# A helical minibinder on a Streptomyces protein

A tyrosine on one of the target's helices lay beneath the first helix of the starting binder, surrounded by aliphatic side chains and an arginine. The target was an unannotated Streptomyces protein, possibly a single domain of it, and the binder was a 73-residue minibinder with a long N-terminal loop and two helices.

Target sequence: MCINLYQDTDPQLAHKHGIAAAHHAGRLAVVRESAGYAAYRAGHYEVALKELRAAHRISGDVSSLPVMADCERGLGNPLKALNLAGSPEVKRLAKPEEIEMRIVAAGARRDLGELEAAVVTLTCKELNNETDEWALRLRYAYADALDAAGRKDEARQWFAKCAELDEEGFTDAAERAAE

Starting binder sequence: GKKWIFDDDDRSHSGKVNLEIILKRLEVILEKLEEFLDDPDDDDPEDDEEAMKLVKQAKELLKYLIKSIKKRR

The predicted pose of the binder on its target:
């Protein structure tokens, strides 16, 4: 669809064309995002990144940023993942996606061999949360990063905190706390 | 043994995004696609047949992905 020079002479018609174009763009963005997640699940990170970037450009929606950053890690580009995790757009993420982006960034630090930096990346007030859907996953990532950095006593303490949230035993946190 | 419901390789934590995050987003996208297909304003005469075919294909892809992720949970 093309908005032409008549926009300035008939604002009602220009508005109608703008609405129709926005509807087409919205459909295109969700189609591209869907394809991006399919590619990501298949391990086709270049394709996933292309599709998710396109959807993001069209819609402005930030929900896929953590997956985009993880695609960069999968392609061997942890610095690009960190750049994305540090972009101003991450401030627009809902809390679950913000936490997930933090976990991805810590993973990128570990890809670089920067084990203490990964711990720092995961050091946040949200570690005290015991009720939200992401609380267990964040504590587990933190405990694992501590362990990888050689901070074994701290890791055991945080795995124990994970086990307190893991009533159904979905993780090995209780076992790791006892090591 | 597998100790994490989202991924067979939970201990690596290689940066794979939490499948629950992806699942919730896919469900939001599916809802949006269904609204596009059911909304009379989205059926305006400027929609072409090829664009609507792509939307329907994306809907089927999303249903498959959601089912696949839930099967692994």

All structures and outcomes described here were computed by a model, so they are predictions of binding and not measurements. At each step, a script made one or two changes to the parent sequence, the best design up to that point, and the variant was compared with it.

## The N-terminal loop and the first helix

Step 1 combined W4->D with N18->Q, and predicted affinity was lower. Binder W4 had shared a backbone hydrogen bond with target F170 and rested against T171; the aspartate lost both contacts and sat near the target's similarly charged D172. Q18 preserved the asparagine's contacts with target E100 and R137. Charge repulsion was a plausible cause, although the two changes were not separated.

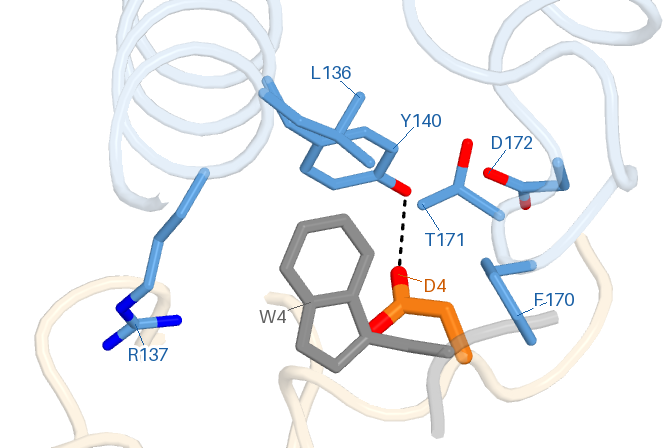
W4->D near target F170, T171 and D172, with the old side chain in gray, the new one in orange and target residues in blue. The close-ups each come from a single predicted structure, whose polar contacts are dashed; the text follows the consensus of the predictions, so the two can differ.

In step 2, W4->Y alone left predicted affinity about the same. The tyrosine made no lasting contact, while binder F6 settled against target L136 and T171. The tryptophan thus appeared dispensable, perhaps because a nearby ring could compensate.

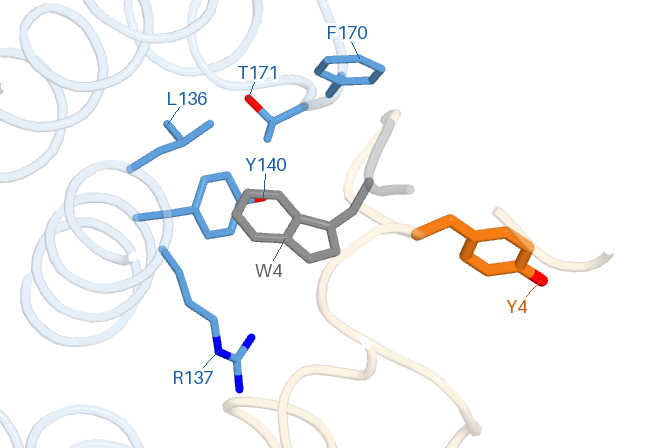
W4->Y beside target L136, F170 and T171.

Step 3 introduced L26->A and I29->A, with little effect on the modelled interaction. Binder L26 had lain against target Y37, the tyrosine under the first helix, and I29 against V30, E33 and Y37. A26 had no persistent contact, and A29 only grazed V30 and S34. Neither large side chain seemed essential.

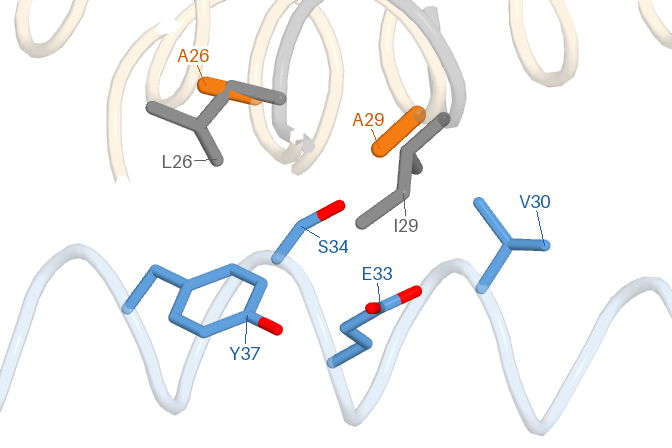
L26->A and I29->A with target V30, E33, S34 and Y37.

The charge reversal K16->E in step 4 gave a comparable predicted binder. The pose shifted and the glutamate formed a salt bridge with target R41, but the bridge from binder D47 to target R27 disappeared. The backbone hydrogen bond to target R137, which needs no particular side chain, survived.

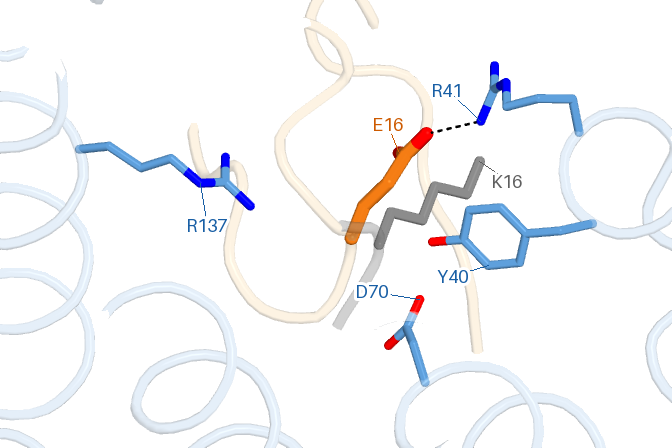
K16->E among target Y40, R41, D70 and R137.

With L26->I in step 5, predicted affinity was far lower. Where leucine had contacted target Y37, the isoleucine variant could not be placed reliably on the target at all. Isoleucine branches closer to the backbone and may have fitted poorly in the helix here, but there were no dependable contacts to confirm this.

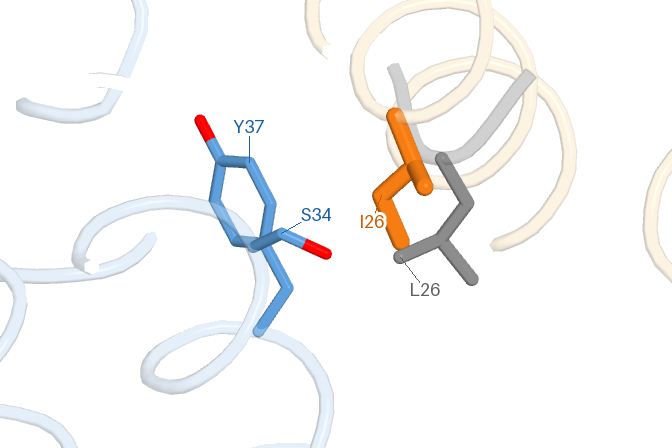
L26->I next to target S34 and Y37.

## The connecting loop and the periphery

Step 6 paired F36->V with D42->L, and the modelled interaction held roughly steady. Binder F36 had covered target G26, R27 and V30, while D42 had made a hydrogen bond to H23 and a salt bridge to R27. Neither replacement stayed in contact, which suggested that this edge contributed little in that parent sequence.

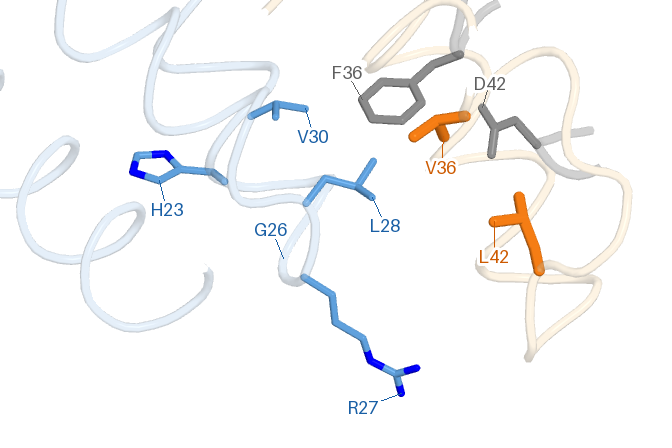
F36->V and D42->L near target H23, G26, R27 and V30.

E46->F, in step 7, made no appreciable difference to predicted affinity. The binder's glutamate had only brushed target H17 and H24, whereas the phenylalanine lay against A20 and H24. The added contact may have been too peripheral to matter.

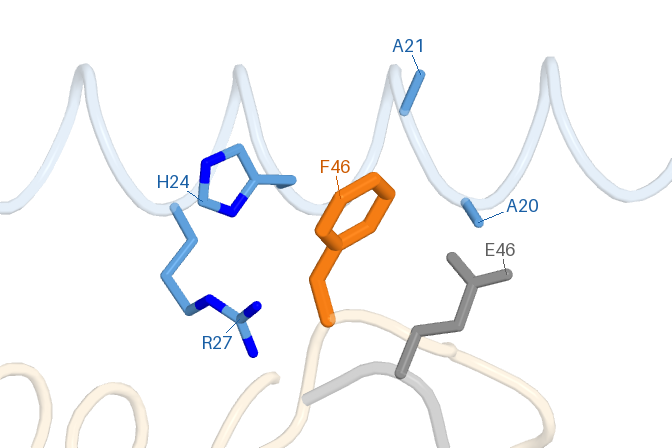
E46->F by target A20 and H24, with the old binder laid onto the new pose.

Step 8 made K3->W and R11->H, and the variant was about as good a predicted binder as before. Position 3 lost its faint contacts with target G169, F170 and D172. H11 reached target Y45, where the arginine had had no regular partner, and binder I5 met target Y140. The loop apparently could trade contacts without net gain.

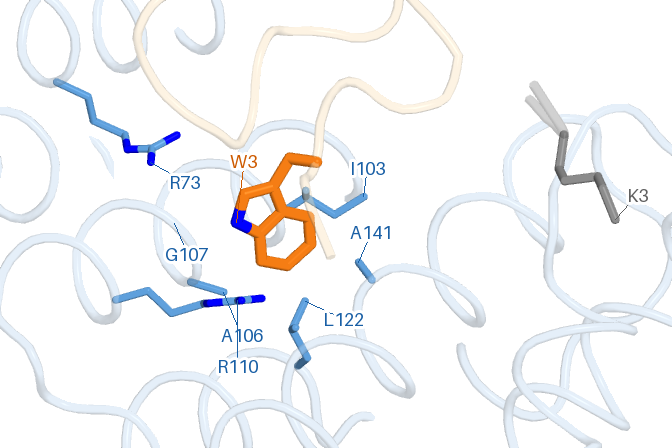
K3->W with target R73, I103, R110 and L122, the old binder laid onto the new pose.

## The central groove and its flanks

In step 9, L26->F made the modelled interaction much weaker. The ring kept the contact with target Y37 and added R41, but binder I22 lost target V67, I29 lost V30, and the D47 bridge to R27 broke. The bulky ring may have levered its neighbours away. Together with the alanine and isoleucine variants, this suggested that position 26 tolerated a smaller side chain more readily than a differently shaped large one.

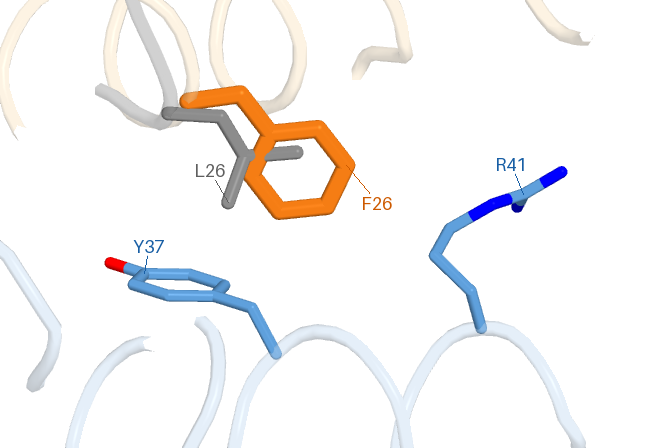
L26->F against target Y37 and R41.

D42->E and V55->A, in step 10, left predicted affinity essentially level. Binder position 42 again gave up target H23 and R27, and the alanine no longer reached R27 as valine had. These contacts, too, appeared expendable.

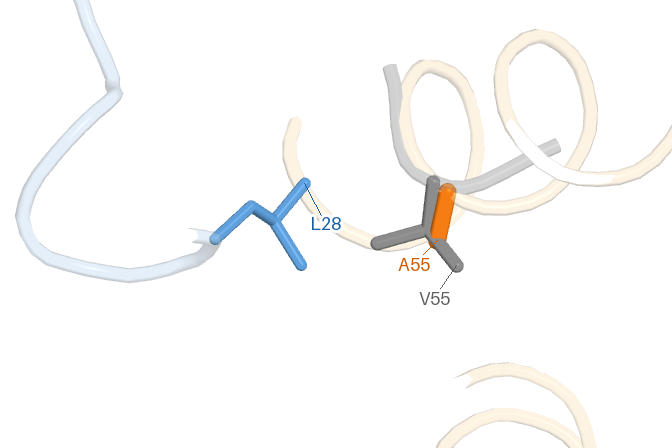
V55->A near target L28, with the old binder laid onto the new pose.

Step 11 joined K16->R to I22->N and produced a far poorer predicted binder, for which no reliable pose emerged. Binder K16 had bonded through its backbone to target R137, and I22 had nestled among Y37, Y40 and V67. Placing a polar amide in that hydrophobic patch was the likelier cause, since position 16 had accepted even glutamate, but neither change was tested alone.

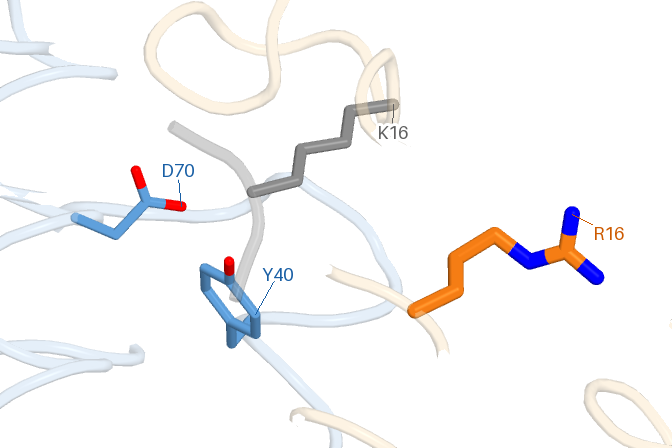
K16->R near target Y40 and D70, with the variant laid onto the earlier design's pose.

After V17->I and D48->N in step 12, predicted affinity was higher. Binder I17 retained valine's backbone hydrogen bond to target Y40 and its pocket of Y40, P66, V67, D70 and E100, which the extra carbon may have filled more completely. N48 touched target R27, where the aspartate had lacked a steady contact. The pose also shifted, bringing binder S14 to target Y45 and D70. Credit could not be divided, and both changes entered the parent sequence.

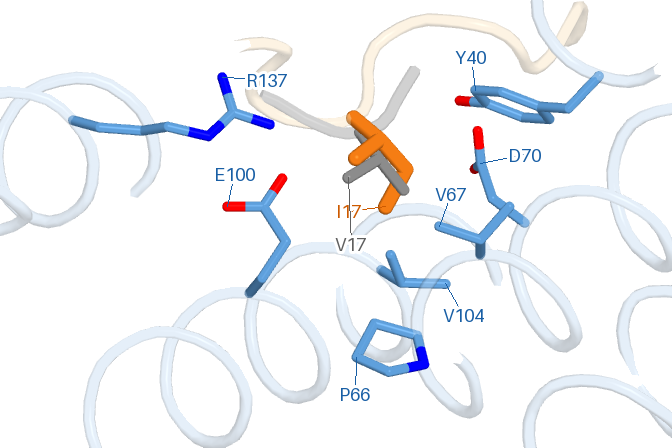
V17->I within target Y40, P66, V67, D70 and E100.

Step 13 brought I21->L and I29->L, and the modelled interaction got stronger. Binder L21 kept isoleucine's contacts with target P96, E97 and E100. L29 kept V30 and E33 and recovered Y37, which had slipped away in the previous step. In another shift of pose, binder K32 and F36 met target V30 and A58 met V31, while S14 lost its recent gains. Leucine's greater helix preference and different reach may have helped at either position. Both changes were carried forward.

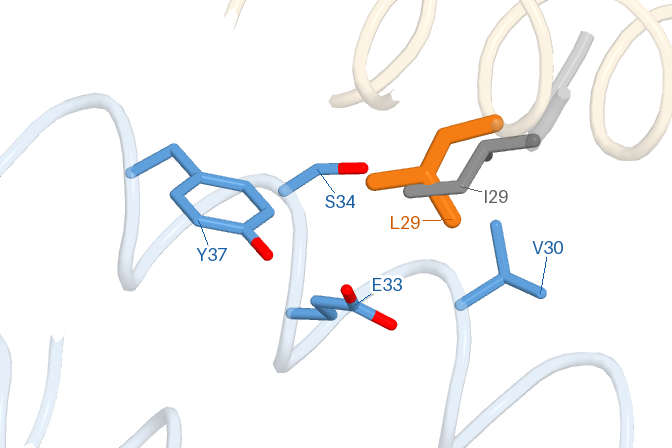
I29->L over target V30, E33, S34 and Y37.

## The surface around target R27

The pair K2->D and F36->Q, in step 14, gave a poorer predicted binder. Binder position 2 had no stable contact before or after. The glutamine stayed on target G26 and R27 and hydrogen-bonded to the R27 backbone, but lost the ring's contacts with H23 and V30. Binder L21, L29 and K32 also each lost a partner. Since valine had been tolerated at position 36 in an earlier parent sequence, the polar side chain or the altered pose may have mattered, and a cost from D2 could not be excluded.

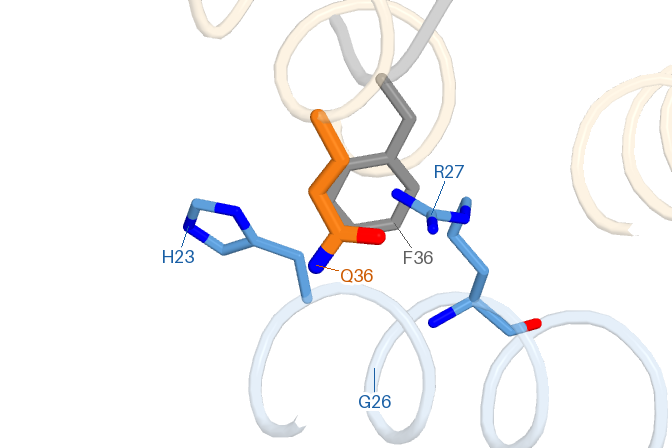
F36->Q by target H23, G26 and R27, with the old binder laid onto the new pose.

A51->M in step 15 made a better predicted binder and was retained. The alanine had scarcely reached target R27, whereas methionine lay across H24, R27 and L28, and binder L54 gained a contact with target V31. The long, flexible, nonpolar side chain probably filled a gap between the helices of binder and target.

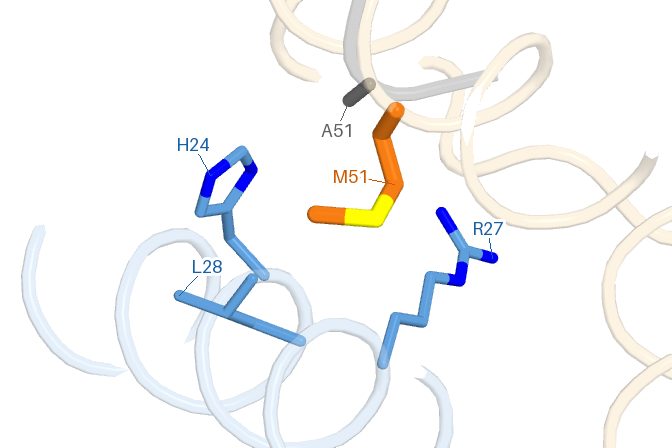
A51->M against target H24, R27 and L28.

Step 16 combined W4->Y with K16->G, and predicted affinity hardly moved, so the parent sequence stood. Binder position 4 exchanged target F170 for D172. G16 lost a backbone hydrogen bond to target D70 but kept the one to R137, again suggesting that the lysine side chain was unnecessary.

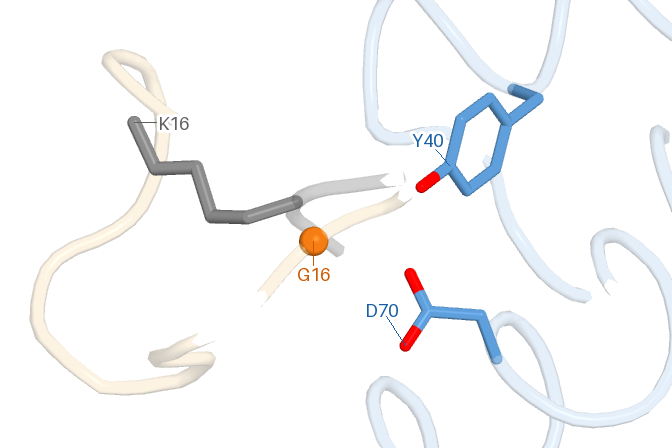
K16->G beside target Y40 and D70.

## The interface as a whole

The best design came from step 15 and carried V17->I, I21->L, I29->L, D48->N and A51->M. Its predicted affinity was far higher than that of the starting binder, and its interface was modelled with confidence.

Final binder sequence: GKKWIFDDDDRSHSGKINLELILKRLEVLLEKLEEFLDDPDDDDPEDNEEMMKLVKQAKELLKYLIKSIKKRR

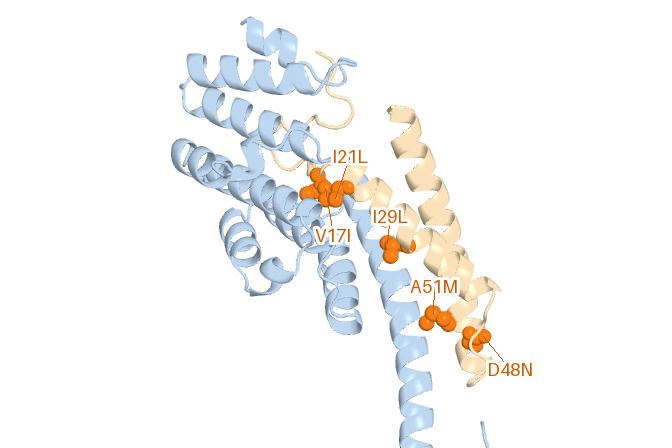
The whole final complex, with the target in pale blue, the binder in pale orange and side chains differing from the start as orange spheres.

The predictions favored well-fitted aliphatic side chains: isoleucine at binder position 17 in the pocket by target Y40 and V67, leucine at 21 by P96, leucine at 29 across V30 and Y37, and methionine at 51 against H24, R27 and L28. Of these, only methionine was isolated as a gain, and N48 accompanied I17 without keeping a steady contact in the final model. Position 22 appeared best left hydrophobic, and position 26 suited leucine while tolerating alanine. Backbone hydrogen bonds from binder residues 15–18 and salt bridges from R25 to target E33 and D61 completed the modelled core, although their importance was not tested directly.

The predictions argued most clearly against isoleucine or phenylalanine at binder position 26. Less certainly, because each came paired with another change, they disfavored asparagine at 22, glutamine at 36 and aspartate at 4 near target D172. Changes to the outer salt bridges and added aromatic contacts at the rim brought no predicted benefit.